The target was BosR, the oxidative stress regulator of *Borrelia*, and the binder was a 78-residue helical miniprotein. Every structure and outcome below is a model's computed view of the interface; nothing was measured in a laboratory.

Target sequence: MNDNIIDVHSALEKVGITNDPVLLKNLTSELGMKASHSRNRIILYIASNPKEYFTAKEVYNKLIKEIPSLSKATVYNTLNILKERNILKDIKTTDQKETKFYLSLASTIAHFKCNKCNQVHPIQLDDIKDILKDKLGENWETKSIEIIYSGHCNNCYKKDTHNNNNVPDENKEITL

Starting binder sequence: SELAEELRAIFADKSYESLKRFLKFYRRIVRRVRNGKLTKEEMEELIRILEEKGKDESLSAIMRVLAKAFLSFLRQAQ

Predicted complex (target, then binder):
């Protein structure tokens, strides 16, 4: 783990990049939102977040320390507006217990859903859009493409190979 | 200029790191404007890039919105 990631994130908050009222006002105006302190902080958290996936609970738990009056409803409402504006997308874990949000970037991102640990992992795909567009043909206007892999992540595969005498179970090996 | 090249590289970066790079770059430019260390030519160059990128539909929605927000800052500072 890189200990400097936590220090950098905290330093950005202290030096006021999260409190630049002009950037925040201009950003919220472009999003069609009425500016508020809570919404501005939610948007900056998302823009500054080093994690590719995040939950509404993570946003709330981080920001309640700075904004004691913050409601969970304000967090969910803001995230839903960002989904409507195609800034965010969401995906549920395999067990359906958790919704992960992620930024809708121009690059094609696949999602690997682990059926054992219920984690979701981003997979960067090179330039696949043209291939998929060619297969679809000309009668359609594609707005987005989502690719979901299902199986066991490397960590769960490693745990499955830990058995008597550390010999892997050949019937449980993941083929990549 | 070096600033213009850096800003174009940030917009070319399709990874999640581009947002972090954008915010760091924005903060540097704000400091230079406040300290009088951004030349008129550099500011005009950045404005032209941000005008282009705010309309560039190959960019994600968040990057377009950030470009427009940054553009508004620079225009207010002129």
């Amino acid at each position: 783990m890189n200990d400097n990631i936590i220090d950098v994130h905290s330093a950005l908050e202290k030096v006021g990049i999260t409190n630049d009222p002009v950037l925040l006002k201009n950003l919220t105006s472009e999003l069609g939102m009425k500016a508020s302190h809570s919404r501005n902080r939610i948007i900056l958290y998302i823009a500054s977040n080093p994690k590719e996936y995040f939950t509404a609970k993570e946003v709330y738990n981080k920001l309640i320390k700075e904004i004691p009056s913050l409601s969970k409803a304000t967090v969910y409402n803001t995230l839903n507006i960002l989904k409507e504006r195609n800034i965010l997308k969401d995906i549920k874990t395999t067990d359906q217990k958790e919704t992960k949000f992620y930024l809708s970037l121009a690059s094609t991102i696949a999602h690997f859903k682990c059926n054992k640990c219920n984690q979701v992992h981003p997979i960067q795909l090179d330039d696949i859009k043209d291939i998929l567009k060619d297969k679809l043909g000309e009668n359609w206007e594609t707005k987005s493409i989502e690719i979901i892999y299902s199986g066991h992540c490397n960590n769960c595969y490693k745990k499955d190979t830990h058995n008597n005498n550390n010999v892997p179970d050949e019937n449980k090996e993941i083929t990549l | 200029s070096e600033l213009a090249e850096e800003l174009r590289a940030i917009f070319a970066d399709k990874s999640y790191e581009s947002l972090k790079r954008f915010l760091k770059f924005y903060r540097r430019i704000v400091r230079r404007v406040r300290n009088g260390k951004l030349t008129k030519e550099e500011m005009e160059e950045l404005i032209r890039i941000l005008e282009e990128k705010g309309k560039d539909e190959s960019l994600s929605a968040i990057m377009r919105v950030l470009a427009k927000a940054f553009l508004s800052f620079l225009r207010q500072a002129q």

In the starting design, helices 2 and 4 of the binder carried most of the interface. From helix 4, V65 and L66 lay against target L27, V65 also reached target L31, I62 covered target I87, and F73 sat on target V22. K68 rested beside target E30, while A69 and S72 met target N26, A69 also touching L27 and making a backbone hydrogen bond to N26. From helix 2, Y16 contacted target E52, L105 and I109, and Y26 hydrogen-bonded to target D20 while touching L23. Two loop residues added to this: S60 touched target L105, and the backbone of K14 hydrogen-bonded to target S107. The site was thus a largely nonpolar surface with polar and charged residues around it.

Each step was tested against the template, meaning the best design so far, and replaced it only if it was predicted to do better.

## Step 1

The mutations were Y16F, L19F and V65M. Y16 touched target E52, L105 and I109; L19 made only faint contact with A47 and L103; V65 packed against L27 and L31. Predicted affinity was lower, and the template stayed. The model could not place the variant with confidence, so no new contacts were available to explain the drop or divide it among the three.

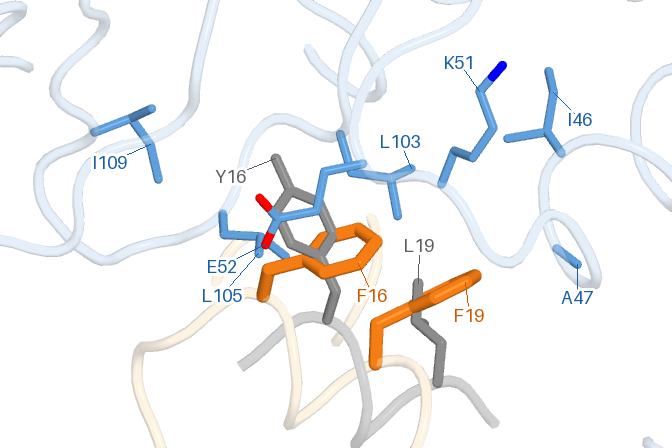
Y16F and L19F in close-up, with the old side chains gray, the new ones orange and target residues including A47, K51, E52, L103 and L105 blue. These views use one predicted model apiece and draw its polar contacts as dashes; the text goes by what most predictions agree on, which may be fewer bonds.

## Step 2

Here Y26N, V65E and F73Y were combined. Y26 hydrogen-bonded to target D20 and touched L23, V65 covered L27 and L31, and F73 lay on V22. Predicted binding was reduced, so the template was kept. No reliable arrangement emerged for the new side chains. A likely contributor was V65E, which would bring a negative charge to nonpolar leucines and close to target E30.

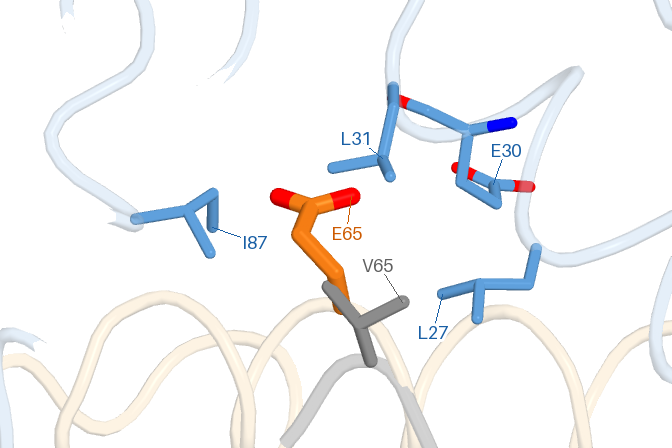
V65E in close-up, with target L27, E30, L31 and I87.

## Step 3

This step brought in L19A, L23I and I62R. L19 lightly touched target A47 and L103, binder L23 lightly touched target L23, A47 and S48, and I62 packed on I87. Computed binding went down by a large margin, and the template was unchanged. The new contacts could not be resolved. Arginine at 62 probably hurt, since it would set a charge against a nonpolar patch, but the other two mutations may have contributed.

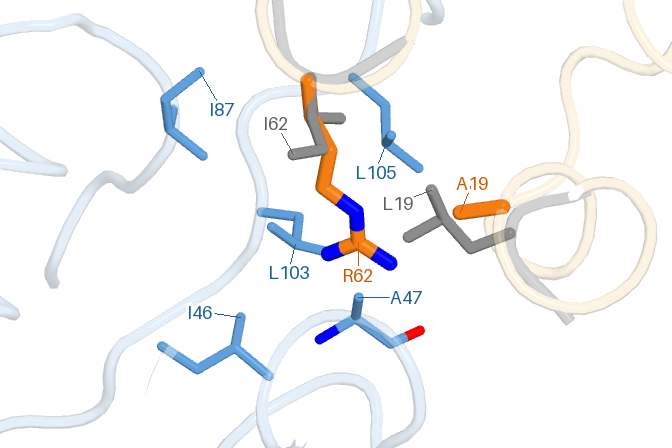
I62R and L19A laid onto the earlier design's pose, near target I46, A47, I87, L103 and L105.

## Step 4

Y16F returned, now with Y26R and L59F. Y16 contacted target E52, L105 and I109, Y26 bonded to D20 and touched L23, and L59 had no lasting contact with the target. The combination was predicted to impair binding and was not carried forward. Arginine at 26 might have been expected to attract the acidic D20, yet the model offered no trustworthy pose in which to check this, and the result remained unexplained.

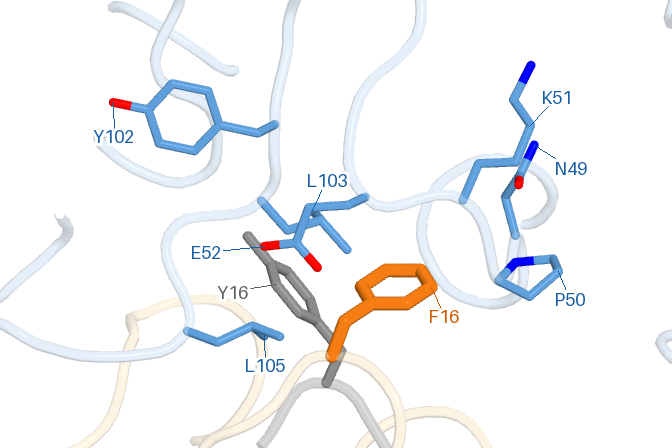
Y16F in close-up, with target P50, K51, E52, L103 and L105 among the residues drawn.

## Step 5

The mutations were S15A, A61R and V65A. S15 brushed target L105, A61 lightly touched R85, N86, I87 and S104, and V65 packed on L27 and L31. Predicted affinity came out lower, leaving the template in place. The variant's contacts were again uncertain. One plausible factor was A61R, which would place a positive charge near target R85.

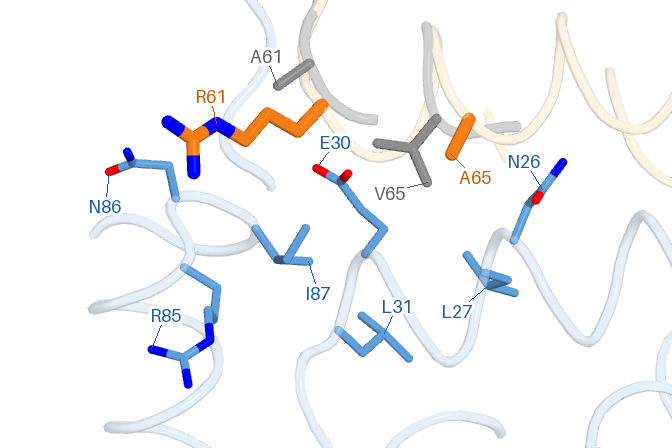
A61R and V65A in close-up, with target L27, L31, R85, N86 and I87 among the residues drawn.

## Step 6

L19Q, R27F and I62V were tested together. L19 made slight contact with target A47 and L103, R27 had no steady partner, and I62 covered I87. Predicted binding was greatly reduced, and the template stood. With no dependable pose, the cause could only be guessed at: valine is smaller than isoleucine and may have covered I87 less well.

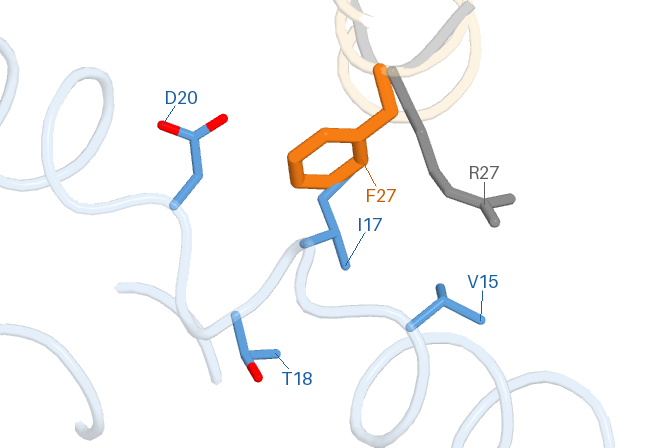
R27F laid onto the earlier design's pose, near target V15, I17, T18 and D20.

## Step 7

Next came L23F, R27E and F73T. Binder L23 had only faint contact with target L23, A47 and S48, R27 had none that lasted, and F73 packed on V22. Predicted affinity was far higher, and this variant became the template. F23 now packed on target I17, T18 and L23, E27 hydrogen-bonded to T18, and T73 kept V22 while adding a hydrogen bond to N26. Elsewhere, Q76 gained a hydrogen bond to N26 as A69 lost its backbone bond there. The new contacts at all three sites probably helped, but their shares could not be separated.

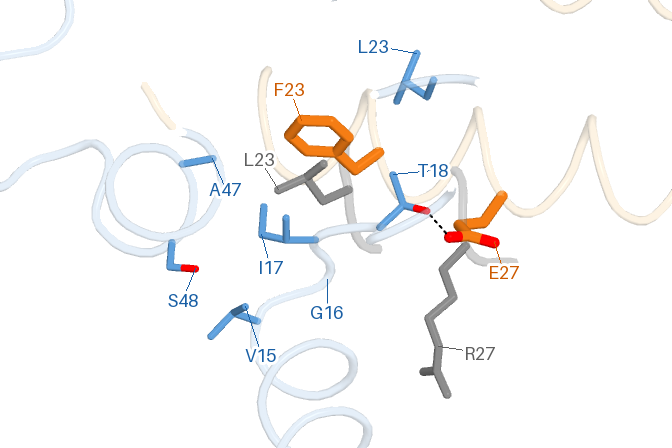
L23F and R27E in close-up, with target V15, G16, I17, T18, L23, A47 and S48.

## Step 8

Y16F, E27Y and S60A were made on the new template. There, Y16 touched target P50, K51 and L105, E27 hydrogen-bonded to T18, and S60 met L105. The change was predicted to impair binding, so it was dropped. F16 kept its three contacts and added L103, and A60 still touched L105. Y27, however, lay on V15 and I17 without the bond to T18, and that loss may have mattered most.

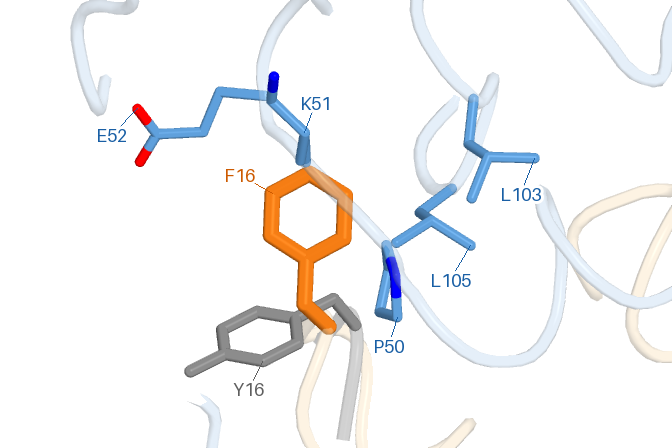
Y16F in close-up, with target P50, K51, E52, L103 and L105.

## Step 9

K68H and A69Y altered neighbors on helix 4. K68 sat beside target E30, and A69 fitted against N26 and L27. Computed binding dropped sharply, and the template remained. H68 lost E30, Y69 moved to target L23, and the whole binder shifted, costing Y26 its hydrogen bond to D20. The likely reason was size: tyrosine is much bulkier than the alanine it replaced.

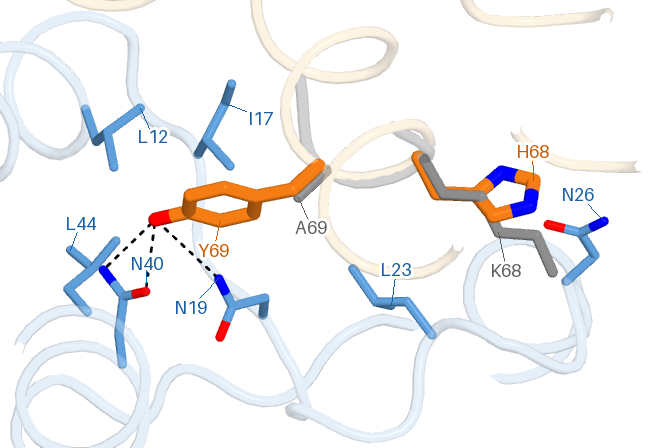
A69Y and K68H, with the old binder laid onto the new pose, near target L23, N26 and other residues.

## Step 10

The mutations were K20R, L66I and Q76S. K20 faintly touched target V15 and G16, L66 packed on L27, and Q76 hydrogen-bonded to N26. Predicted affinity fell a long way; the template held. R20 and S76 had no steady contact, I66 barely reached L27, and V65 also lost L27. Serine's shorter side chain probably could not span the distance to N26, though the other losses may have counted as much.

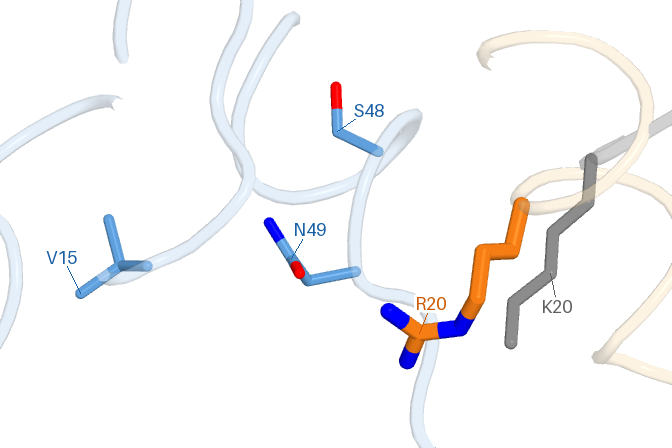
K20R in close-up, with target V15, S48 and N49.

## Step 11

Y16M, I62V and F70P were introduced. Y16 contacted target P50, K51 and L105, I62 covered I87, and F70 only grazed L23. Predicted binding was reduced, and the template was retained. M16 gave up P50 and K51 for L103, V62 kept I87 and added L105, and P70 packed on L23. Meanwhile V65 and L66 lost L27, and S72 lost N26. Proline fits poorly within a helix, which may explain these losses along helix 4.

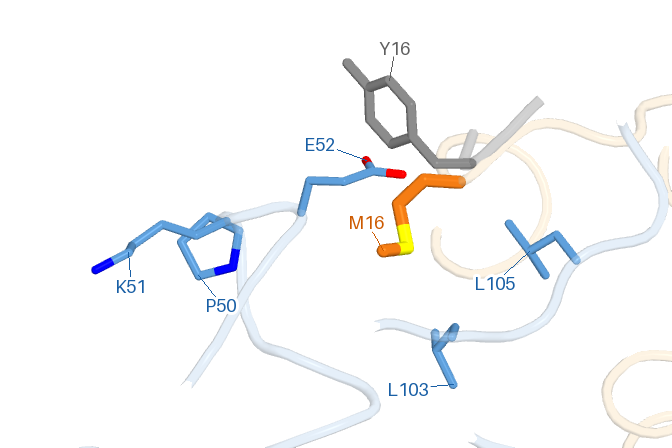
Y16M in close-up, with target P50, K51, E52, L103 and L105.

## Step 12

Two mutations were made, Y26F and A69R. Y26 hydrogen-bonded to target D20 and touched L23, and A69 packed on N26 and L27. The pair was predicted to impair binding severely, so the template went on unaltered. The model gave no firm placement for either side chain. Phenylalanine cannot make the side-chain hydrogen bond that tyrosine made to D20, a probable part of the cost, with the bulky, charged R69 as another candidate.

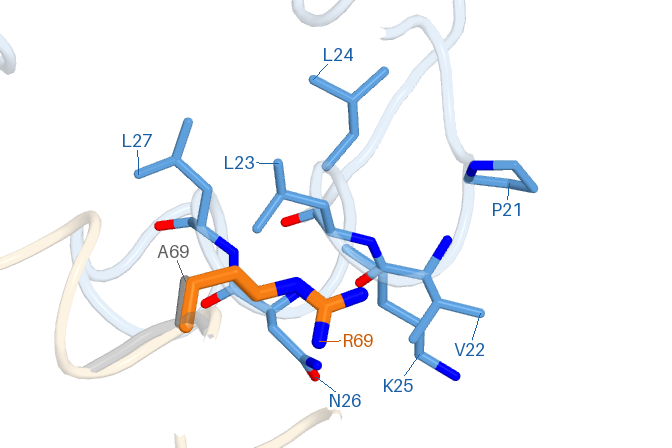
A69R laid onto the earlier design's pose, near target V22, L23, N26 and L27 among others.

## Step 13

I62V, L66F and A69E all fell on helix 4. I62 packed on target I87, L66 on L27, and A69 on N26 and L27. Predicted affinity was much lower, and the template did not change. The new contacts were too uncertain to read. Glutamate at 69 would have put a larger, charged group beside L27, a likely but unproven source of trouble.

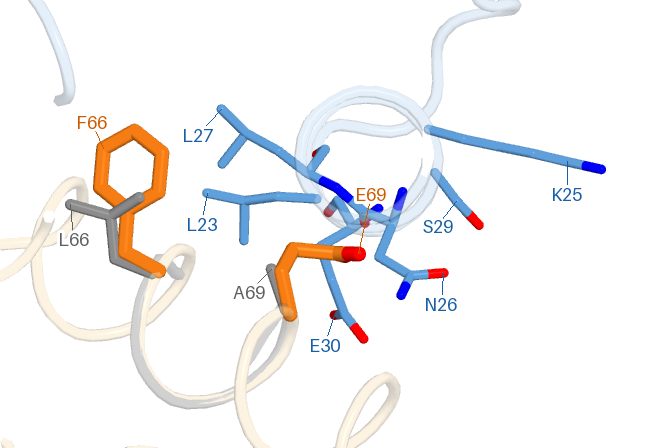
A69E and L66F laid onto the earlier design's pose, near target L23, N26, L27 and E30 among others.

## Step 14

K14R was paired with V65M. The backbone of K14 hydrogen-bonded to target S107, and V65 packed on L27 and L31. Computed binding went down, so neither mutation was kept. R14 lost that bond and only skimmed L105 and A106; M65 held L31 but exchanged L27 for E30. The lost contacts with S107 and L27 were the likeliest cause, with no way to weigh one against the other.

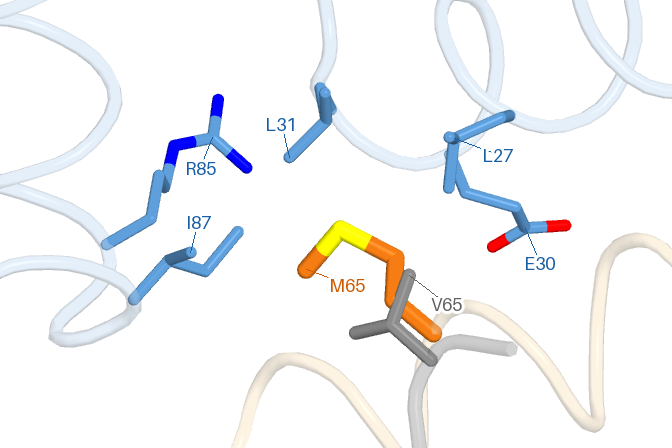
V65M in close-up, with target L27, E30, L31, R85 and I87.

## Step 15

E2R and I62F were combined. E2 touched nothing on the target, while I62 packed on I87. Predicted binding was improved, and both mutations entered the template. R2 still had no contact, whereas F62 packed on target L27, A47, I87, L103 and L105. The larger aromatic ring probably accounted for the gain by covering more nonpolar surface, though E2R was not tested separately.

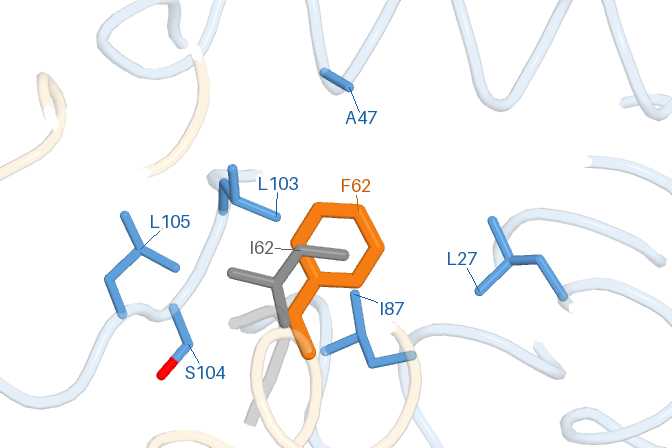
I62F in close-up, with target L27, A47, I87, L103, S104 and L105.

## Step 16

The mutations were S18V, F23M and T73I. S18 had no steady contact, F23 packed on target I17, T18 and L23, and T73 touched V22 and hydrogen-bonded to N26. Predicted affinity was higher, and the variant became the template. V18 still touched nothing. M23 kept I17 and L23 while trading T18 for D20; I73 gave up its hydrogen bond but packed on V22, L23 and N26. Wider nonpolar contact at 73 may have helped, though the three effects were not isolated.

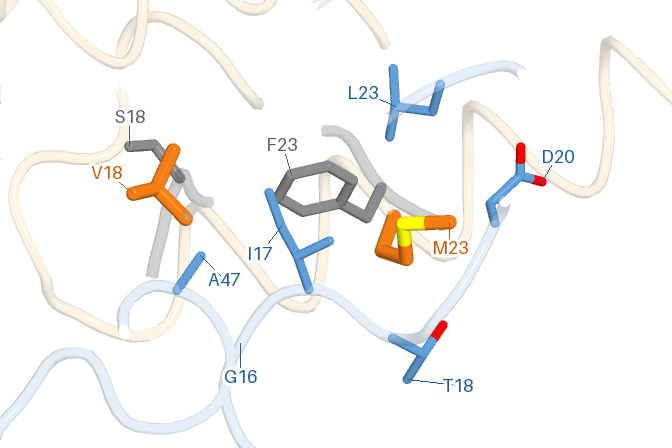
F23M and S18V in close-up, with target G16, I17, T18, D20, L23 and A47.

## Step 17

This step joined Y16K, A69L and Q76N. Y16 contacted target P50, K51 and L105, A69 lay on N26 and L27, and Q76 hydrogen-bonded to N26. Predicted binding was far weaker, and the template was left as it was. No confident contacts could be assigned. Lysine at 16 would have put like charges together near target K51, one probable problem among three changes.

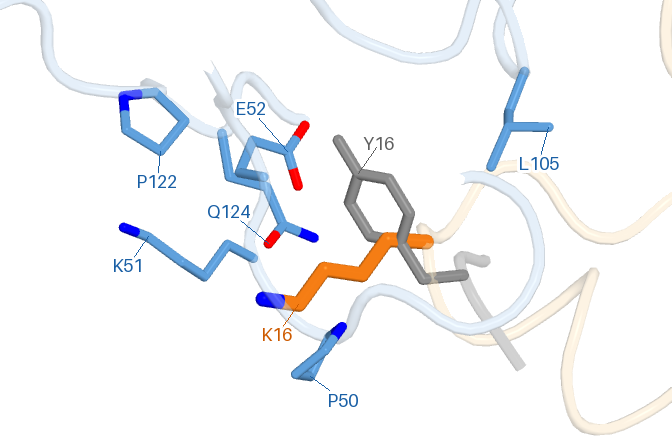
Y16K in close-up, with target P50, K51, E52, L105, P122 and Q124.

## Step 18

S60W and Q76L were tried together. S60 touched target L105, and Q76 hydrogen-bonded to N26. Predicted affinity was far lower, and the template was kept. W60 actually gained contacts, packing on L103, S104 and L105 and hydrogen-bonding to the backbone of S104. L76, being nonpolar, could not replace the bond to N26, and S72 lost its hydrogen bond to E30. Those polar losses may have outweighed the tryptophan's gains.

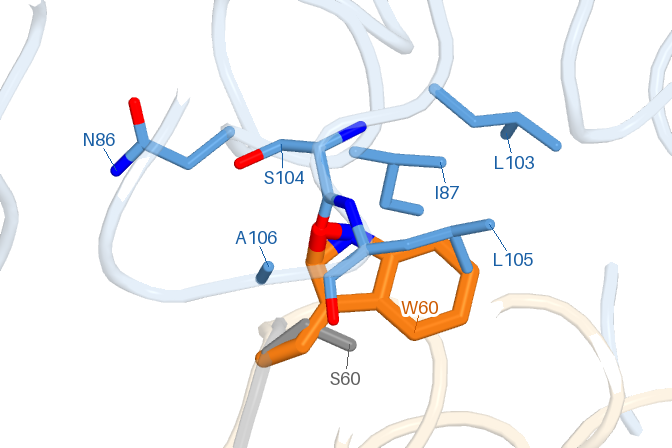
S60W in close-up, with target N86, I87, L103, S104, L105 and A106.

## The final design

The best design was the template from step 16. It differed from the start by E2R, S18V, L23M, R27E, I62F and F73I, and its predicted affinity was far higher.

Final binder sequence: SRLAEELRAIFADKSYEVLKRFMKFYERIVRRVRNGKLTKEEMEELIRILEEKGKDESLSAFMRVLAKAFLSILRQAQ

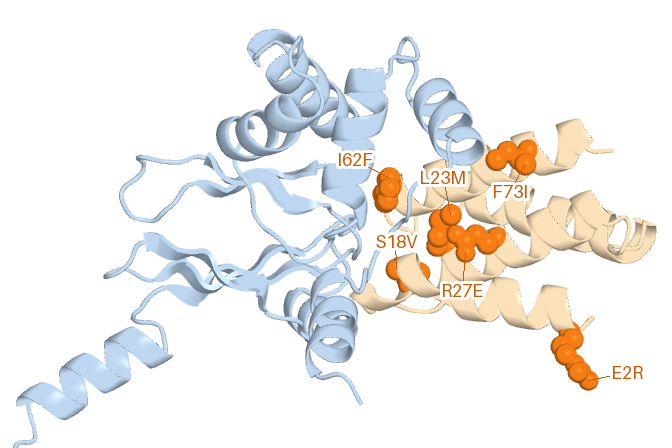
The whole final complex, with the target pale blue, the binder pale orange and the side chains that differ from the start shown as orange spheres.

## What this target wants from a binder

The predictions favored a broad nonpolar core with polar contacts around it. Position 62 gave the clearest lesson: phenylalanine bridged target L27, I87, L103 and L105, while variants with valine or arginine there all did worse. V65 and L66 supported it against L27, and no substitution tried at either position was part of a gain.

Position 69 appeared to need something small. Tyrosine, arginine, glutamate and leucine each came with a large predicted loss, though always alongside other mutations. Position 23 favored a long or large nonpolar side chain, first phenylalanine and then methionine, to reach target I17 and L23. Position 73 did well with threonine and then isoleucine over V22.

Around that core, the predictions favored keeping Y26 for D20, E27 for T18, Q76 for N26, and K68 and S72 for E30. Y16 was best left as tyrosine beside P50, K51 and L105; phenylalanine, methionine and lysine all appeared in weaker variants, though never alone.

The patterns to avoid were charge against the leucine-rich surface, bulk at 69, and giving up a polar partner for extra packing. Most of these lessons came from combined mutations, so single changes at 16, 69 and 76 would be the most useful next checks.